Client: The target is a phage protein from Sulfurimonas: MSRVIIEKECGCFKRSDYQNNVEYATKEEALTQALEIAKDMNEVFCKKHVFQAVENGDDIVIKVDMN

The starting nanobody, numbered sequentially along its chain, is: QVQLVESGGGLVQAGDSLRLSCAASGRTFSDYFMGWFRQALGKEREFVAVILSSFGSGYYTDSVKGRFTISRDNAKNTVYLQMNSLKPEDTAVYYCARSKGSRVGDPEDESEYAYWGQGTQVTVSS

Predicted starting complex, target first:
Amino acid sequence: MSRVIIEKECGCFKRSDYQNNVEYATKEEALTQALEIAKDMNEVFCKKHVFQAVENGDDIVIKVDMN
Amino acid sequence: QVQLVESGGGLVQAGDSLRLSCAASGRTFSDYFMGWFRQALGKEREFVAVILSSFGSGYYTDSVKGRFTISRDNAKNTVYLQMNSLKPEDTAVYYCARSKGSRVGDPEDESEYAYWGQGTQVTVSS
Repeated sequence: MSRVIIEKECGCFKRSDYQNNVEYATKEEALTQALEIAKDMNEVFCKKHVFQAVENGDDIVIKVDMN
Repeated sequence: QVQLVESGGGLVQAGDSLRLSCAASGRTFSDYFMGWFRQALGKEREFVAVILSSFGSGYYTDSVKGRFTISRDNAKNTVYLQMNSLKPEDTAVYYCARSKGSRVGDPEDESEYAYWGQGTQVTVSS
């Protein structure tokens, strides 16, 4: 079991349908989802931040930094 | 050529639900962002929601987040807006729009959209 964890929930993230701390059956599924979230946030939903998916043990963390 | 046709509008009471549909004809639908905008009488048209792909996340204006849900069915070339807990302030003509390309700079900016429907009226009485 692997979770996708968003490090910081900015206002743009909160306006999306994306949820934090979602569990997936496999790390591969979690990574795929995290990459999609990061892509959507970076390209479309949020101009103030940069989102990066990073593996952390069995989980994936989406780091959130100022753009 | 792309044509967008909205439907599902009507007169309802506060607290009611409505589901709007936007059927697209013509070219492939699945590669584009689809948005909903609305215009109340005497006001500028404003952003409501956008969806990026058939299974992608919706993104909403603050006043509708938690009440409205955008979704799409690429097999039917249709985007939906489920509107729950409707308020009189939601009264407007609702417009469906398709993006210019697969990448959108600001989904709230009307200039990012190439095609627009004619609109469907939603009226919410108190």

Consultant: Every structure and every effect on binding discussed here is a computational prediction, not a measurement.

Client: The first mutant combines Phe55→Arg and Tyr59→Phe in the binder's CDR2. Phe55 has no consistent contact, while Tyr59 rests against the target's Cys12, Arg15, Ser16 and Phe45, hydrogen bonding to Arg15 and the backbone of Phe45. What happens?

Consultant: The modelled interaction gets stronger, and this becomes the best design so far. Arg55 hydrogen bonds to the target's Gln33 and lies against Glu36. Phe59 keeps the same ring contacts but loses the hydroxyl's hydrogen bonds. The gain could come from either mutation or both.

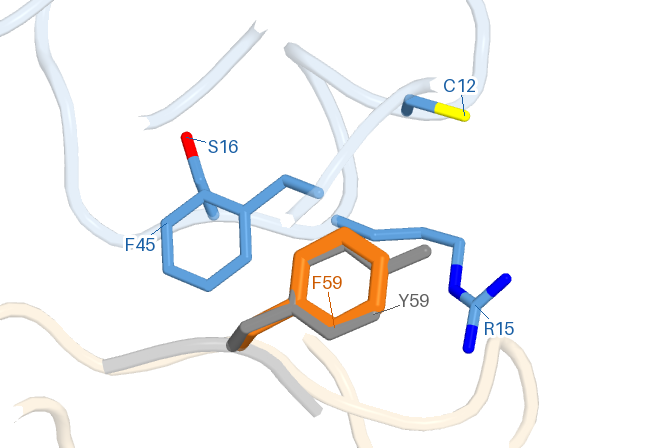
Tyr59→Phe beside target Cys12, Arg15, Ser16 and Phe45, with the old side chain gray, the new one orange and the target's residues blue. In every panel, a dashed line is a polar contact in that particular model; the discussion ignores those that don't recur across predictions.

Client: What about Phe59→Tyr at that same patch, together with Gly105→Arg in CDR3? Gly105 only grazes the target's Lys47.

Consultant: Predicted binding is about the same, so neither mutation is kept. Tyr59 regains its hydrogen bonds, and the backbone of Arg105 forms one with target Lys47. The two changes may each do little, or they may cancel.

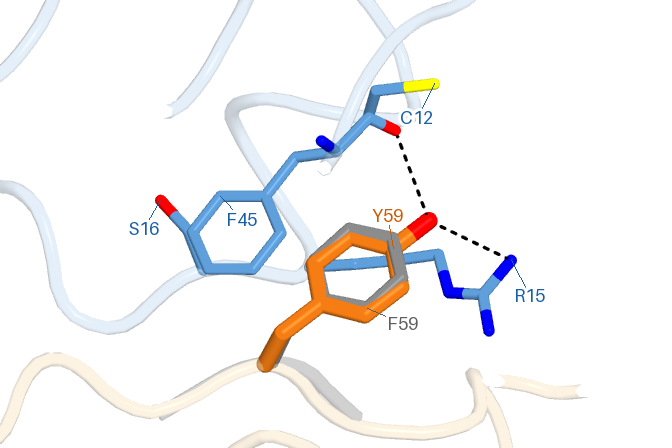
Phe59→Tyr among target Cys12, Arg15, Ser16 and Phe45.

Client: Next come Gly58→Arg in CDR2 and Arg103→Ser in CDR3. Gly58 hydrogen bonds through its backbone to target Asp17, including that residue's backbone. Arg103 has no lasting partner on the target.

Consultant: This mutant is expected to be a much weaker binder and is dropped. It has no reliable placement on the target, so there are no new contacts to read. A bulky residue at 58 may disrupt the backbone pairing, though the change at 103 could also contribute.

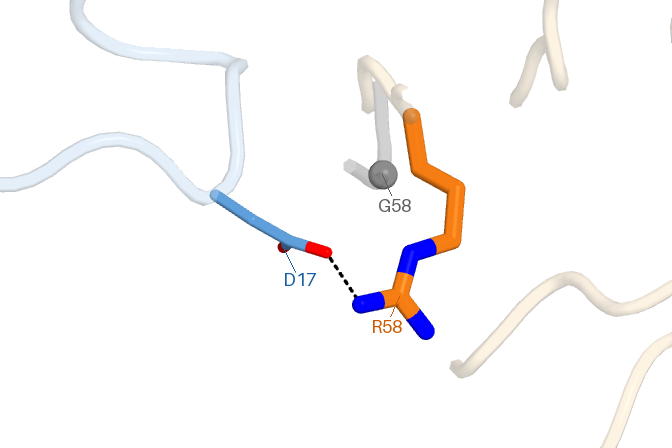
Gly58→Arg next to target Asp17.

Client: How does Arg55→Asp fare? The arginine hydrogen bonds to the target's Gln33 and leans on Glu36.

Consultant: The predicted effect is strongly negative, and Arg55 stays. No trustworthy complex emerges. The nearby target helix carries Glu36 and Asp40, so a likely explanation is that this acidic surface repels another carboxylate.

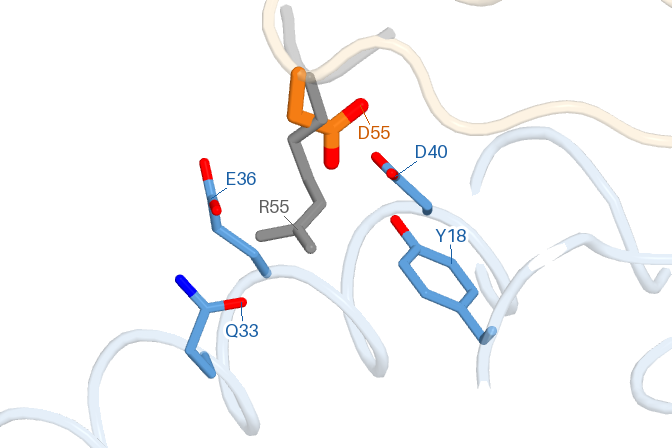
Arg55→Asp laid onto the earlier design's pose, with target Tyr18, Gln33, Glu36 and Asp40.

Client: In CDR3, Glu108 forms a salt bridge with the target's Arg15. What does Glu108→Tyr do?

Consultant: It makes the modelled interaction far weaker, so the glutamate is retained. The mutant's position on the target is uncertain, but a neutral tyrosine cannot replace the charge pairing, and its ring may be hard to accommodate.

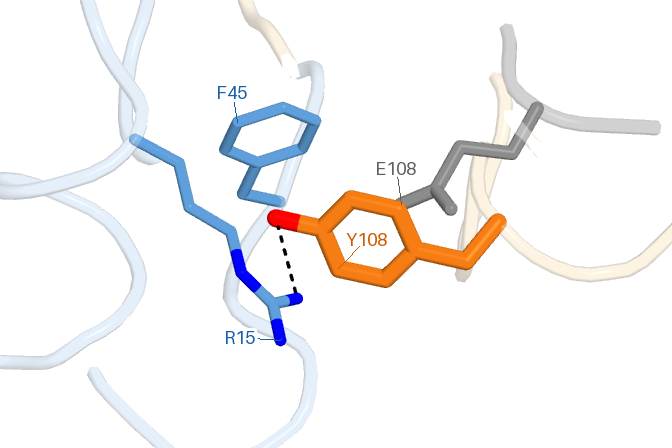
Glu108→Tyr with target Arg15 and Phe45.

Client: And Ser57→Gly in CDR2? The serine sits against target Tyr18 and hydrogen bonds to it.

Consultant: The predicted effect is neutral, and the best design so far keeps its serine. Gly57 only brushes the target's Asp17, Tyr18 and Phase45. Meanwhile, binder Arg55 gains a salt bridge with target Asp40 but comes near the like charge of Lys39. These gains and losses may balance.

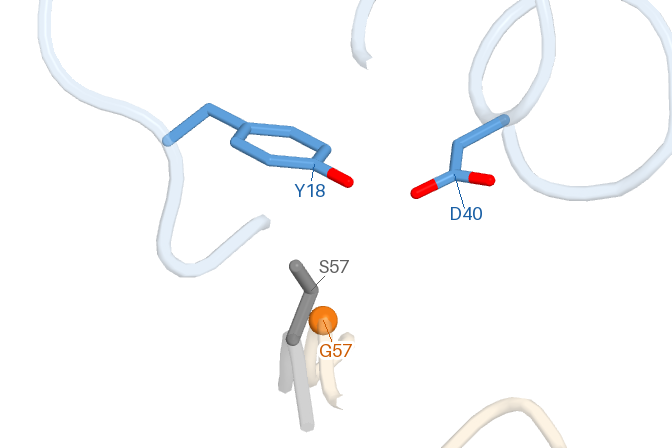
Ser57→Gly near target Tyr18 and Asp40.

Client: What comes of Gly105→Gln, where the glycine makes only glancing contact with target Lys47?

Consultant: The mutant is expected to be a stronger binder and becomes the best design so far. Gln105 hydrogen bonds to that lysine through its backbone. Since glycine is unusually flexible, replacing it may steady the loop in a shape that suits this bond.

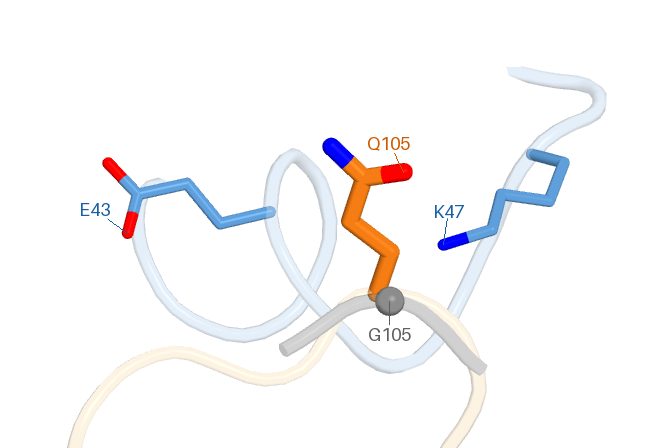
Gly105→Gln with target Glu43 and Lys47.

Client: Its neighbor Asp106 also scarcely reaches target Lys47. How about Asp106→Trp?

Consultant: Predicted binding falls sharply, and the mutation is discarded. There is no dependable bound structure, and the aspartate's sparse contact does not explain so large a loss. Tryptophan may be too bulky for this loop, or the negative charge may be useful near the lysine.

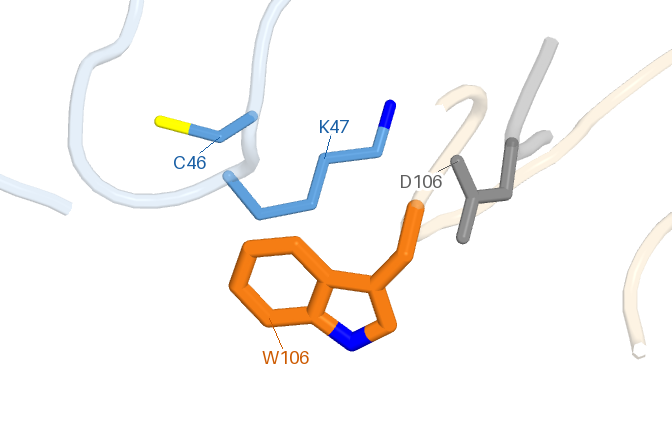
Asp106→Trp beside target Cys46 and Lys47.

Client: Back in CDR2, Ser57 lies against the target's Tyr18. What happens with Ser57→Ile?

Consultant: The predicted effect is positive, so Ile57 joins the best design so far. It touches both Tyr18 and Phase45 on the target. A branched hydrocarbon probably fills the space by these aromatic rings better than serine or glycine can.

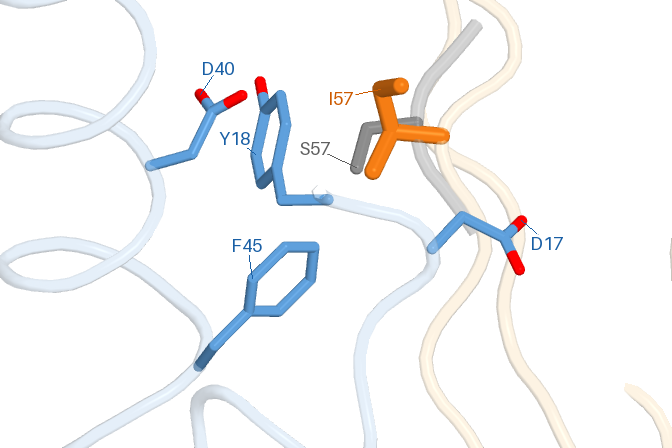
Ser57→Ile amid target Asp17, Tyr18, Asp40 and Phe45.

Client: In this design, Arg55 makes a salt bridge with target Asp40. What is the effect of Arg55→Tyr?

Consultant: The modelled interaction gets weaker, and arginine remains. Tyr55 rests on the target's Glu36, but the salt bridge is gone. Charge seems to matter at this acidic patch: a neutral ring does worse than arginine, and the negative aspartate does much worse.

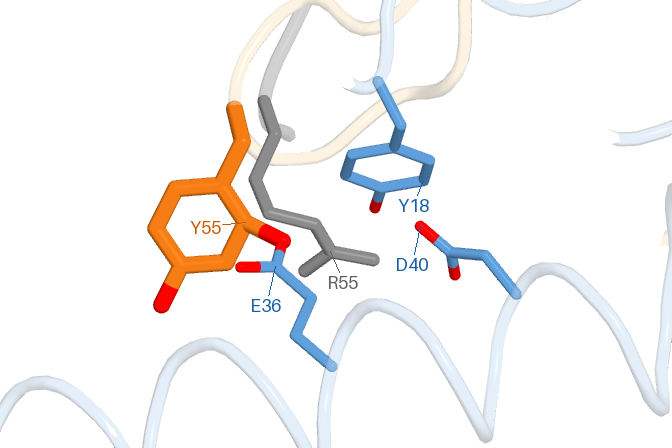
Arg55→Tyr with target Tyr18, Glu36 and Asp40.

Client: Gln105 has that backbone hydrogen bond to target Lys47. How does Gln105→Ile compare?

Consultant: It is expected to bind about equally well, so Gln105 stays. Isoleucine makes the same backbone bond. With polar and hydrophobic side chains performing alike, the benefit at this position probably comes from the shape of the main chain.

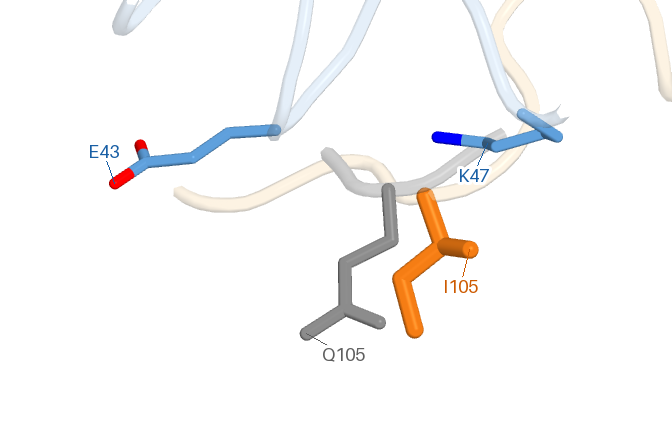
Gln105→Ile near target Glu43 and Lys47.

Client: What about Phe59→Tyr on its own? Phe59 is nestled against the target's Cys12, Arg15, Ser16 and Phase45.

Consultant: The predicted effect is negative, and Phe59 is kept. Tyrosine holds the same contacts and adds hydrogen bonds to target Arg15 and the Phase45 backbone, so the contacts alone do not explain the loss. Those bonds may not repay the cost of stripping water from the hydroxyl. In the earlier pairing, Gly105→Arg may have offset this penalty.

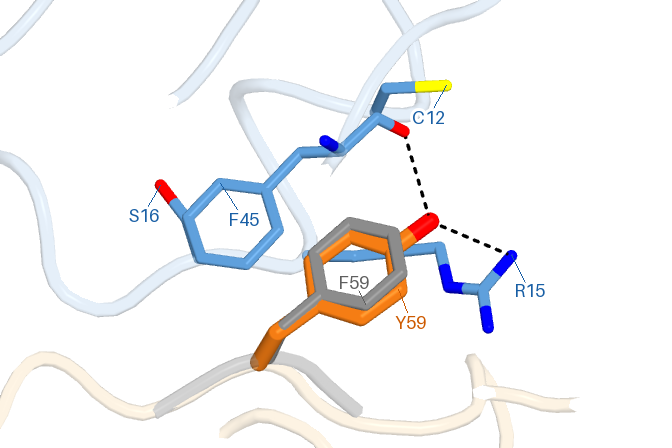
Phe59→Tyr against target Cys12, Arg15, Ser16 and Phase45.

Client: The next mutant is Gly58→Thr, at the glycine whose backbone pairs with target Asp17.

Consultant: A far weaker interaction is predicted, and the mutant is set aside. It finds no convincing position on the target. This time the loss belongs to position 58 alone, perhaps because the two backbones run too close to admit a branched side chain.

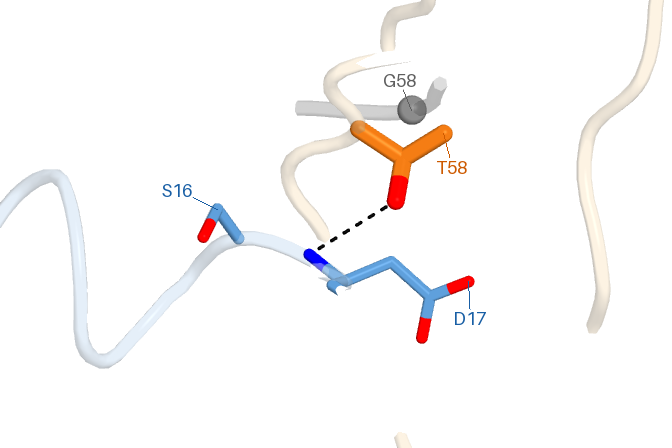
Gly58→Thr beside target Ser16 and Asp17.

Client: And Gly58→Asp, starting from the same backbone hydrogen bonds to target Asp17?

Consultant: The modelled interaction again gets much weaker, so glycine stays. How this mutant would sit is unclear. Besides possible crowding, it would bring a negative charge close to the target's own aspartate.

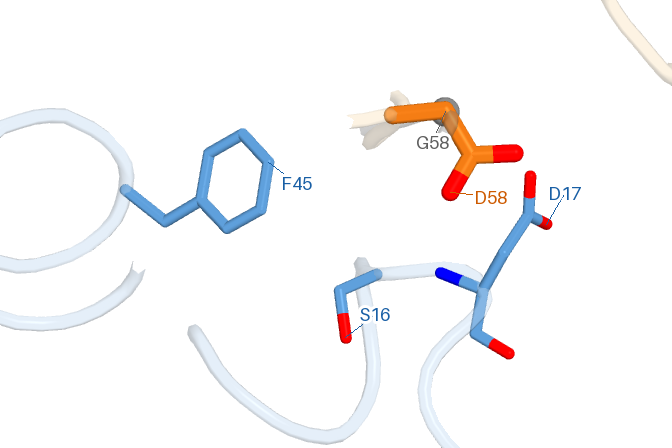
Gly58→Asp laid onto the earlier design's pose, with target Ser16, Asp17 and Phe45.

Client: Suppose Gln105→Gly and Asp106→Trp come together. At present the Gln105 backbone hydrogen bonds to target Lys47, and Asp106 rests against that lysine.

Consultant: That mutant is expected to be a weaker binder, and neither mutation is carried forward. Gly105 loses the bond and only skims the target's Glu43, Val44 and Lys47, while Trp106 settles against Phase45 and Lys47. The loss is milder than with Asp106→Trp alone. Glycine may give the loop freedom to fit the large ring, although this design also differs by having Ile57.

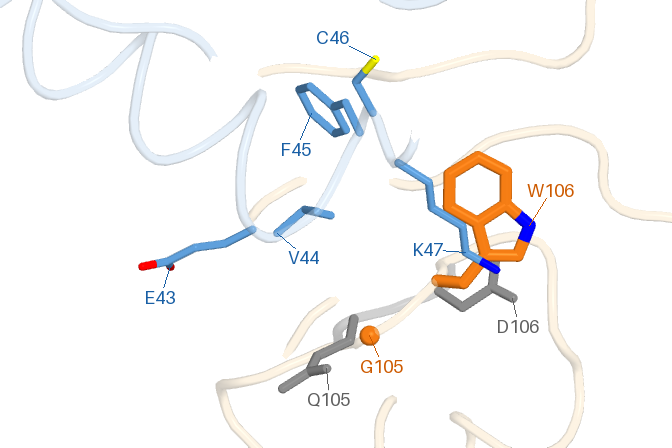
Gln105→Gly and Asp106→Trp along the target stretch from Glu43 to Lys47.

Client: Gly56 in CDR2 makes only faint contact with target Asp17. What does Gly56→Pro do?

Consultant: It strengthens the modelled interaction, and the mutant is now the best design so far. Pro56 touches that aspartate just as faintly, so contacts do not account for the gain. Proline restricts the backbone and may hold CDR2 in a shape that fits the target.

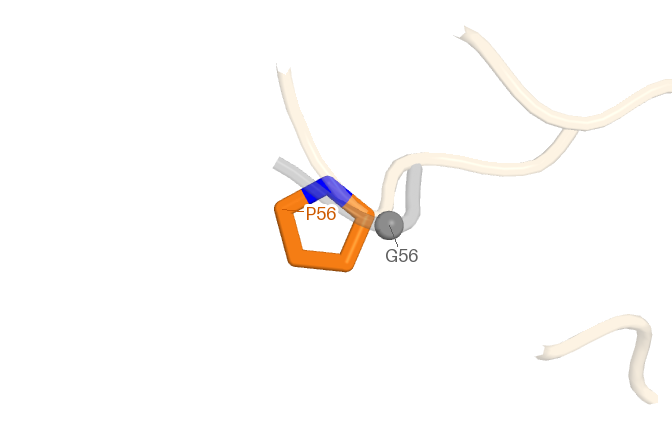
Gly56→Pro, with no target residue close enough to be drawn.

Client: With Pro56 in place, how does Gly58→Asn fare? The glycine's backbone still bonds to target Asp17.

Consultant: The predicted effect is large and negative, so the mutation is not adopted. No bound arrangement can be assigned with confidence. Asparagine is uncharged, which suggests that repulsion is not the main problem at this position.

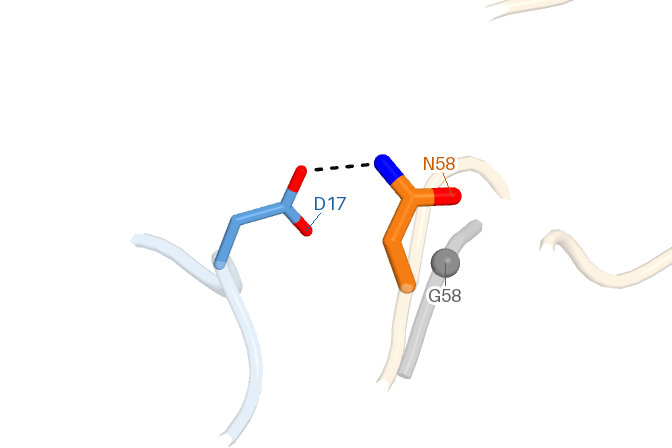
Gly58→Asn next to target Asp17.

Client: What about Gly58→Ala, at that same backbone contact with target Asp17?

Consultant: It too is expected to be a far weaker binder, and Gly58 remains. Even a methyl group leaves the complex without a reliable structure. The pairing probably needs either the close approach or the backbone angles that glycine allows.

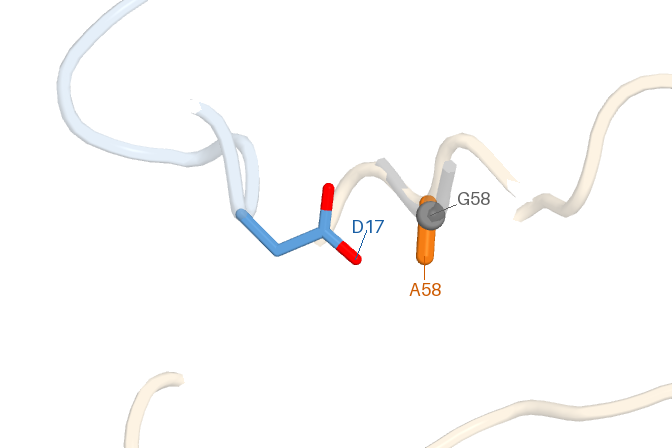
Gly58→Ala beside target Asp17.

Client: Which design comes out best overall?

Consultant: The one carrying Phe55→Arg, Gly56→Pro, Ser57→Ile, Tyr59→Phe and Gly105→Gln. It is expected to be a much stronger binder than the starting nanobody, and its interface is predicted with confidence.

Its sequence is: QVQLVESGGGLVQAGDSLRLSCAASGRTFSDYFMGWFRQALGKEREFVAVILSSRPIGFYTDSVKGRFTISRDNAKNTVYLQMNSLKPEDTAVYYCARSKGSRVQDPEDESEYAYWGQGTQVTVSS

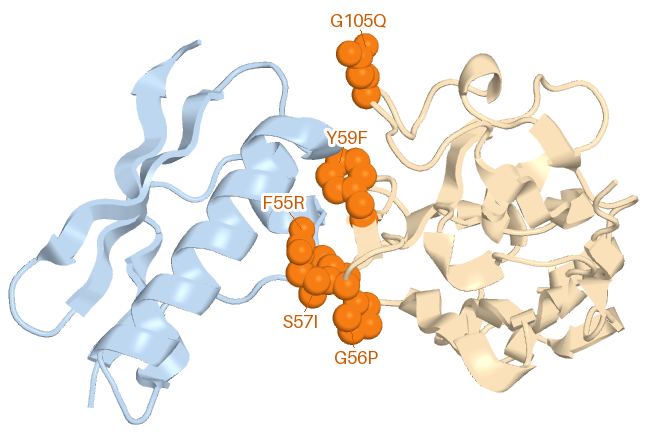
The whole final complex, with the target pale blue, the binder pale orange and the side chains that differ from the start as orange spheres.

Client: So what does this target want from a binder?

Consultant: The predictions favor an interface centered on CDR2. Gly58 pairs its backbone with target Asp17, flanked by hydrophobic side chains: Ile57 against the target's Tyr18 and Phe45, and Phe59 against Cys12, Arg15, Ser16 and Phase45. They also favor a positive arginine at 55, facing target Asp40, and a proline at 56 that may stiffen the loop. In CDR3 they favor Glu108 for its salt bridge to target Arg15, and glutamine or isoleucine at 105, whose backbone bonds to target Lys47.

Other binder residues contribute contacts, though no mutant tests them. Phe33 and Pro107 cover target Val44, and Leu52 meets target Asp40 and Phe45. The framework's Tyr60, Asp62 and Lys65 line the target from Lys14 to Asp17.

The predictions argue most strongly against any side chain at 58, aspartate at 55, tryptophan at 106 and trading the charge at 108 for tyrosine. They also disfavor tyrosine at 55, and at 59 despite its extra hydrogen bonds there.